# Nanobody substitutions against a putative zinc ribbon domain-containing protein

Target, a putative zinc ribbon domain-containing protein: MEEKYCQSCAMPMGDTDEMYGSNLDGTKNEDYCKYCYMEGTFTSDISMEKMIEVCVPHMVSANSAMNEDEARKMMKEFFPTLKRWKIG

Starting nanobody, numbered sequentially: EVQLVESGGGLVQPGRSLTLSCAASGFSISNVLMGWYRQAPGKQRELVAAIRLSLTNYADSVKGRFTISRDNAKNSIYLQMNSLRPEDTALYYCAAGRSLWTDEYDYWGQGTQVTVSS

Structure prediction before any mutation:
């Protein structure tokens, strides 16, 4: 029911396989989107904090009830729960 | 199957308080947009309060009087309504979006009536 989120950039994956990344063997990766993960590896080696800053403008443009400071605060709360950024 | 079931509405005098509850089933409320809307007779449905993660927002007409909250363990949201006024009279709906990152609400409850009258 609820959207699956990319475990790297938090973007919703949608209802089709179009946005999903790929494993080394070419199969769909269930955790990451195609912009973050292709052929079994992350497409970029950046910090969580830098990923958040890349995503902030996109989240604001998608949600008129939220300014950049609110979006950043929400993402700082959410991103540590994602598989890519979780410690442990 | 997704369900949202509101409760707690009633007839109250101005100045009094009510707490509305919304129990969700068929999905987890933890990482989606949740909200309370209301619709008075002859008026358009309007946002009252919304919550996603720790971020809340409110209609100007209810700020300082109403508080939205979430209990993930009970898969429920609440609306604490204090200092009720006759203009708060409406059918109150619980609503849910599919994600944290949208203004759109895809699922709606049937509503619970709140009537504020002296």
């Amino acid at each position: 029911m609820e959207e699956k989120y990319c475990q790297s950039c938090a973007m919703p994956m949608g209802d089709t396989d179009e946005m999903y990344g790929s494993n080394l063997d070419g199969t769909k990766n269930e955790d990451y989107c195609k912009y973050c993960y292709m052929e079994g590896t992350f497409t970029s080696d950046i910090s969580m904090e830098k990923m958040i800053e890349v995503c902030v403008p996109h989240m604001v443009s998608a949600n008129s009830a939220m300014n950049e400071d609110e979006a950043r605060k929400m993402m700082k709360e959410f991103f540590p729960t994602l598989k890519r950024w979780k410690i442990g | 199957e997704v369900q949202l079931v509101e409760s707690g509405g009633g007839l109250v005098q101005p100045g009094r308080s009510l707490t509305l509850s919304c129990a969700a089933s068929g999905f987890s409320i933890s990482n989606v947009l949740m909200g309370w809307y209301r619709q008075a007779p002859g008026k358009q449905r309007e946002l009252v309060a919304a919550i996603r993660l720790s971020l809340t927002n409110y209609a100007d007409s209810v700020k300082g009087r109403f508080t939205i909250s979430r209990d993930n363990a009970k898969n429920s949201i609440y609306l604490q309504m204090n200092s009720l006024r006759p203009e708060d009279t409406a059918l109150y709906y619980c609503a849910a979006g599919r994600s944290l990152w949208t203004d759109e609400y895809d699922y709606w409850g049937q509503g619970t009536q709140v009537t504020v009258s002296s």

All structures and outcomes here are computed predictions, not measurements.

## G26Y

Binder Gly26, in CDR1, only grazes target Met1. The G26Y mutant is predicted to bind as strongly as the starting design, which remains the reference. Tyr26 finds no lasting partner, and nearby contacts merely reshuffle around target Met1 and Glu2.

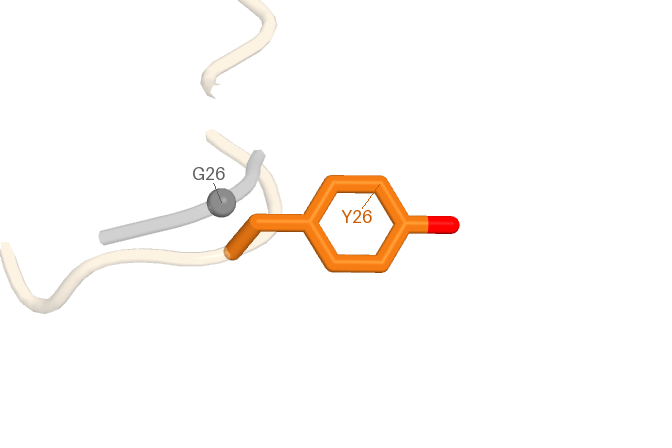
G26Y, with the old side chain gray and the new one orange; target residues, blue in close-ups, are too distant to appear here. Throughout, dashed lines are the polar contacts of just the one model drawn; only those that persist from model to model count as bonds in the text.

## S99M

Binder Ser99, in CDR3, rests against target Glu3 and Tyr5. Once it becomes methionine, binding is expected to decrease. The mutant has no reliable modelled pose, so crowding by the longer side chain is only a possible explanation.

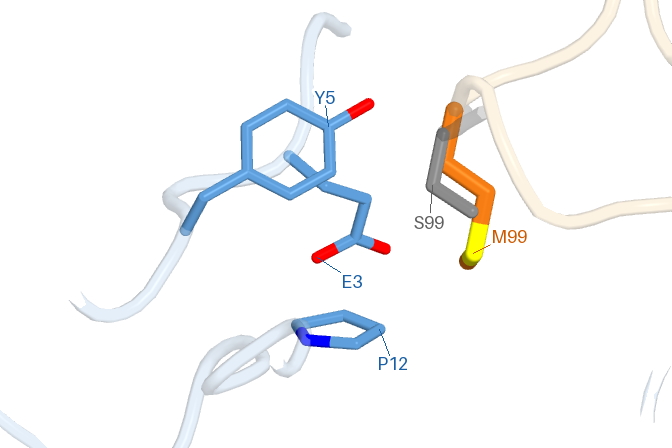
S99M with target Glu3, Tyr5 and Pro12.

## T56E

Binder Thr56, in CDR2, has no persistent contact with the target. With T56E, predicted binding holds steady. Glutamate makes none either, which probably leaves its charge with little to act on.

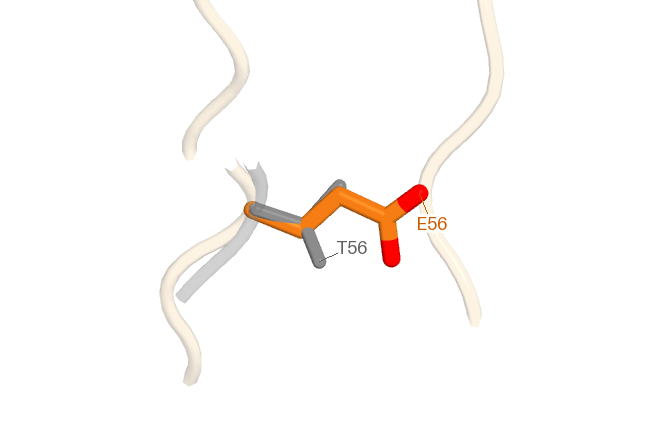
T56E, with no target residue near enough to draw.

## R52Y/L100W

Binder Arg52 (CDR2) hydrogen-bonds to target Asn63 and lies against Met66 and Met74. Binder Leu100 (CDR3) touches target Tyr5 and Phe78, its backbone hydrogen-bonding to Tyr5. Predicted binding of R52Y/L100W trails the reference by far. No dependable pose emerges. Lost arginine bonding or excess aromatic bulk could be responsible, but the two effects cannot be separated.

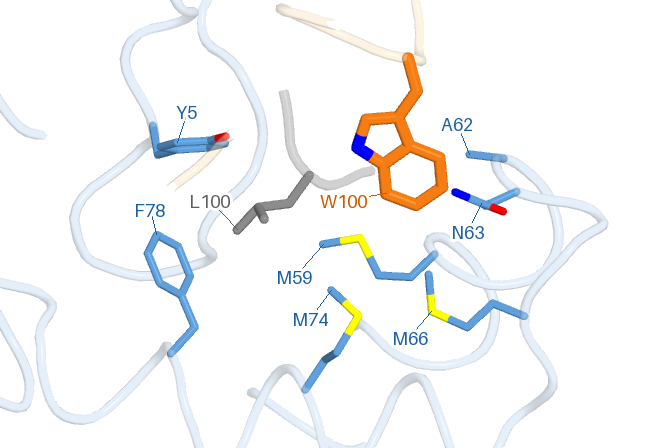
L100W, overlaid on the reference pose, with target Tyr5, Met59, Asn63, Met74 and Phe78.

## L55N/R98Y

Binder Leu55 (CDR2) leans on target Glu70 and Met74. Binder Arg98 (CDR3) forms salt bridges with target Glu3 and Asp15 and pairs backbones with Glu3. The L55N/R98Y mutant is predicted to bind far less strongly than the reference. Its placement is uncertain. It gives up both a hydrophobic side chain and a positive charge, and either loss may matter.

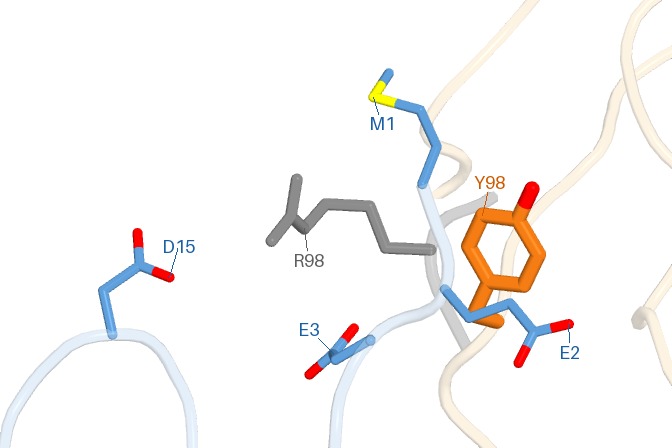
R98Y with target Met1, Glu2, Glu3 and Asp15.

## L100N

Binder Leu100 sits against the rings of target Tyr5 and Phe78. With asparagine there, binding is expected to fall sharply. No trustworthy pose is available, but a small polar amide is plausibly a poor partner for this aromatic surface.

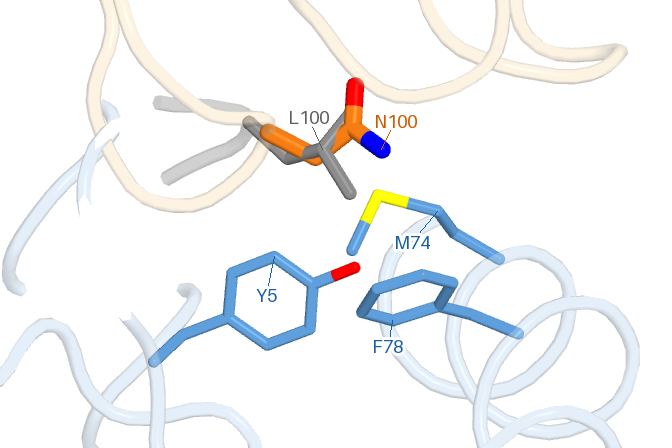
L100N with target Tyr5, Met74 and Phe78.

## L100F

The same binder leucine, beside target Tyr5 and Phe78, becomes phenylalanine. With L100F, predicted binding improves, and this mutant becomes the reference.

Phe100 leaves target Tyr5, keeps Phe78 and reaches Ala10 and the helical residues Met59, Met74 and Met75. Flexible methionine side chains mould well around aromatic rings, so better filling of this hydrophobic pocket likely explains the gain. Neighbours adjust too: binder Trp101 adds a hydrogen bond to the target Cys9 backbone and contact with Met11, while binder Val2 and Phe27 let go of target Met1.

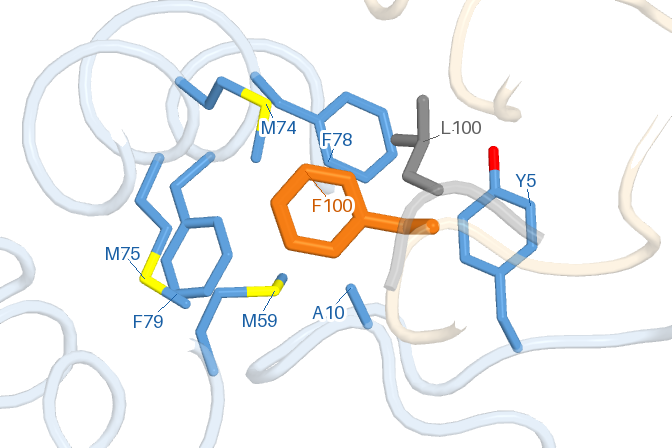
L100F with target Tyr5, Ala10, Met59, Met74, Met75 and Phe78.

## F100Y

F100Y adds a hydroxyl to binder Phe100, which lies among target Ala10, Met59, Met74, Met75 and Phe78. Computed binding falls far behind the reference. Tyr100 keeps these contacts except target Met75, and binder Trp101 loses its bond to target Cys9. The likely cost is burying a polar group in a snug, nonpolar pocket.

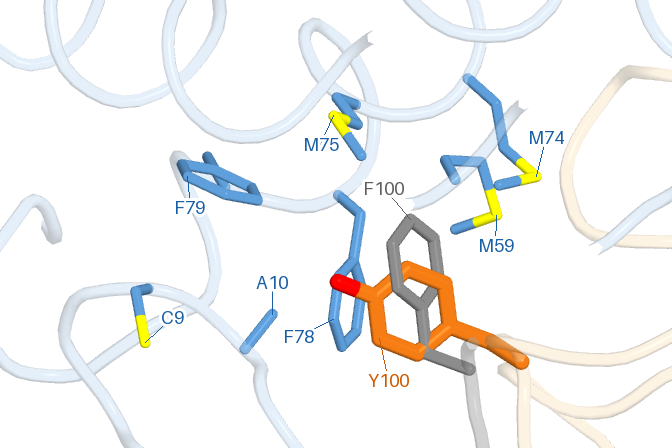
F100Y with target Cys9, Ala10, Met59, Met74, Met75 and Phe78.

## N57K/S99N

Binder Asn57 (CDR2) has no stable target partner, and binder Ser99 now rests on target Pro12. The N57K/S99N mutant is predicted to bind more strongly, so both substitutions join L100F in the reference.

Lys57 forms a salt bridge with target Glu70 and a hydrogen bond to the Ala65 backbone, while binder Asn99 keeps the proline contact. Lysine's reach and charge offer the readiest explanation, although neither substitution is tested alone.

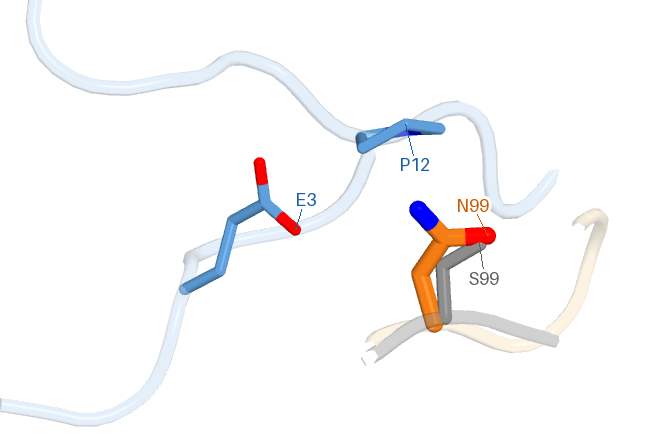
S99N with target Glu3 and Pro12.

## R98K

In this reference, binder Arg98 only brushes target Glu3. With lysine in its place, binding is expected to stay level. Lys98 retains the charge and the same marginal contact, which may be why little changes. Arginine stays.

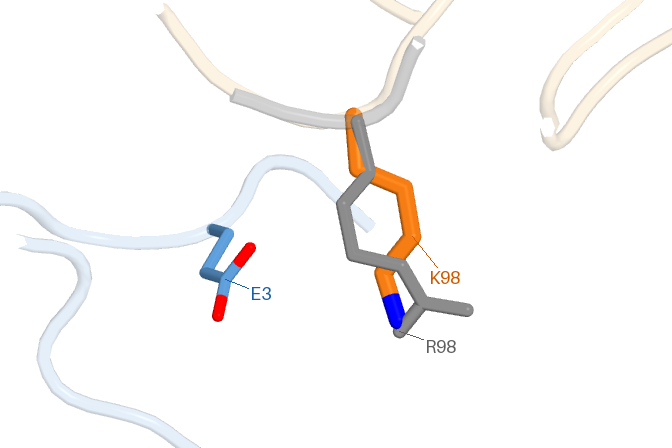
R98K with target Glu3.

## N99I

Binder Asn99 lies against target Pro12. With N99I, predicted binding weakens. Ile99 touches target Glu3 as well as Pro12, and binder Arg98 gains a salt bridge to Glu3, but binder Phe100 loses contact with target Phe79. These contacts do not clearly explain the result. Together with S99M, it suggests that larger hydrophobic residues suit this position poorly.

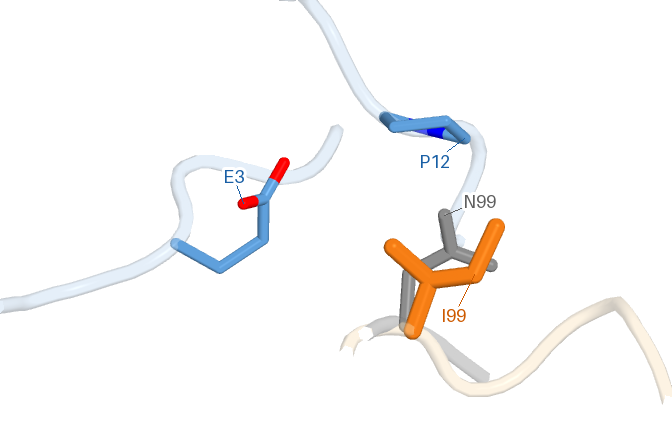
N99I with target Glu3 and Pro12.

## D103N

Binder Asp103, in CDR3, sits against target Asn63 in a loop. Predicted binding of D103N resembles that of the reference, which is kept. Asn103 hydrogen-bonds to target Asn63 and the Ala62 backbone. However, binder Arg52 and Trp101 lose their bonds to target Asn63, and Trp101 also loses one to target Ala10. The gains and losses appear to cancel.

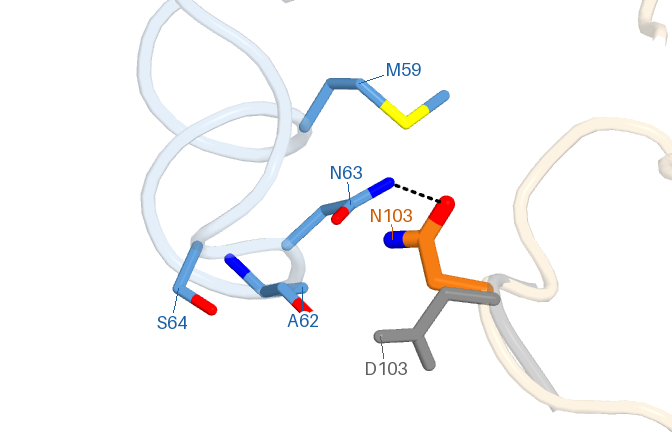
D103N with target Met59, Ala62, Asn63 and Ser64.

## D103L

Binder Asp103, still beside target Asn63, becomes leucine. This mutant is predicted to bind far more weakly than the reference. Leu103 touches target Ala62 and Asn63, and binder Arg52 loses its bond to Asn63. D103N loses that bond too without penalty, so the likelier problem is a side chain unable to hydrogen-bond beside a polar loop.

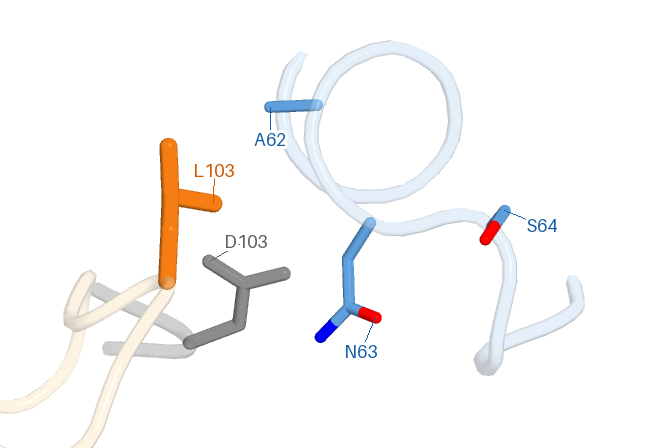
D103L with target Ala62, Asn63 and Ser64.

## L53I

Binder Leu53, in CDR2, covers Met74, Glu77 and Phe78 on a target helix. After the change to isoleucine, binding is expected to match the reference. Ile53 covers the same residues, apparently well enough, although the binder Ser54 backbone bond to target Glu77 and the binder Phe100 contact with target Phe79 disappear. Leucine stays.

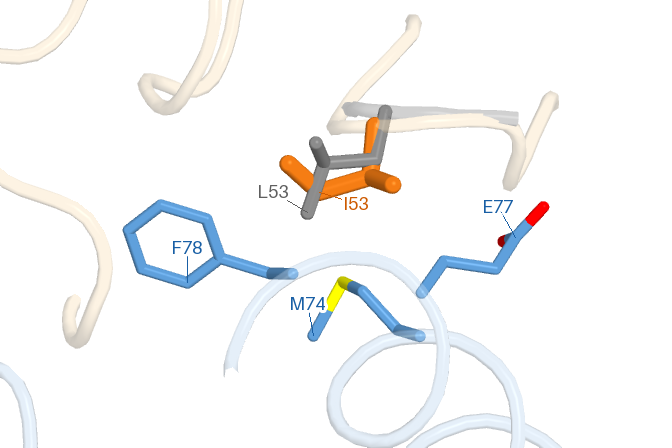
L53I with target Met74, Glu77 and Phe78.

## F27S

Binder Phe27, in CDR1, now makes only glancing contact with target Glu2. With F27S, modelled binding is essentially unchanged, and the substitution is not carried forward. Serine is just as peripheral, suggesting that the ring contributes little to this interface.

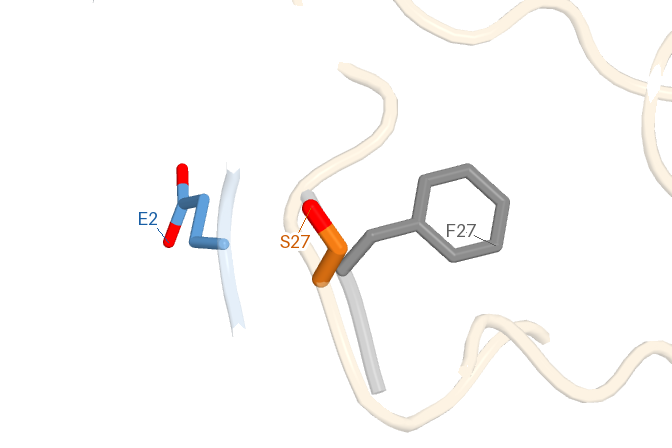
F27S with target Glu2.

## W101Y

Binder Trp101, in CDR3, contacts target Ala10, Met11, Cys55, His58, Met59 and Met75. It hydrogen-bonds to the target Cys9 and Ala10 backbones and, through its own backbone, to Asn63. Predicted binding of W101Y surpasses the reference, and the substitution is kept.

Tyr101 preserves the bonds to target Cys9 and Asn63 and the packing against Ala10 and the three methionines, but gives up Cys55, His58 and the Ala10 bond. Binder Asp103 gains a bond to the target Ser64 backbone, while binder Phe100 loses contact with target Phe79. The smaller ring may let CDR3 settle better, though the contacts alone do not establish this.

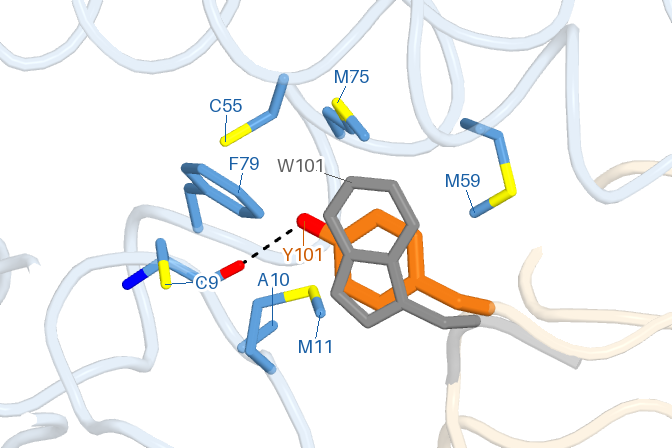
W101Y with target Cys9, Ala10, Met11, Cys55, Met59 and Met75.

## N57K/S99N/L100F/W101Y

The best design overall carries these four substitutions. It has a confidently modelled interface and is predicted to bind far better than the starting nanobody.

Final sequence: EVQLVESGGGLVQPGRSLTLSCAASGFSISNVLMGWYRQAPGKQRELVAAIRLSLTKYADSVKGRFTISRDNAKNSIYLQMNSLRPEDTALYYCAAGRNFYTDEYDYWGQGTQVTVSS

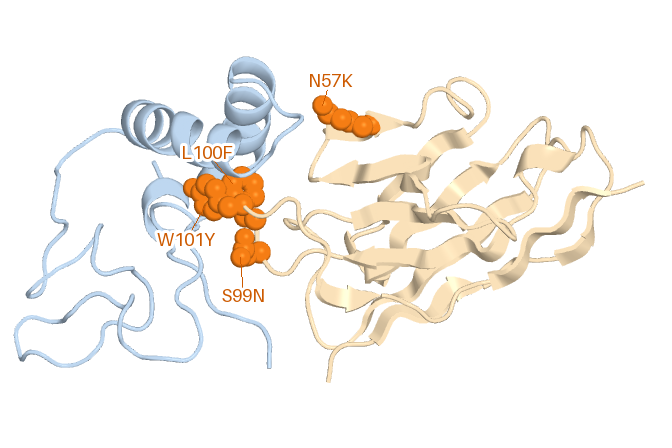
The final complex, with the target pale blue, the binder pale orange and the N57K/S99N/L100F/W101Y side chains as orange spheres.

## What this target wants from a binder

The predictions favor two aromatic residues in CDR3 against the target's methionine-rich surface. Binder position 100 prefers phenylalanine for the pocket around target Met59, Met74, Met75 and Phe78. Position 101 prefers tyrosine, which combines packing with a hydrogen bond to the target Cys9 backbone.

CDR2 holds the target's Glu70–Phe78 helix, with leucine or isoleucine at binder position 53, flanked by Arg52, Ser54 and Leu55. Binder Lys57, facing target Glu70, is favored in combination with Asn99. Binder position 103 does best with polar aspartate or asparagine beside target Asn63.

The predictions disfavor asparagine or tyrosine at binder position 100, methionine or isoleucine at 99, leucine at 103, and the pairs R52Y/L100W and L55N/R98Y. The substitutions tried at peripheral positions 26, 27 and 56, like R98K, offer no expected gain.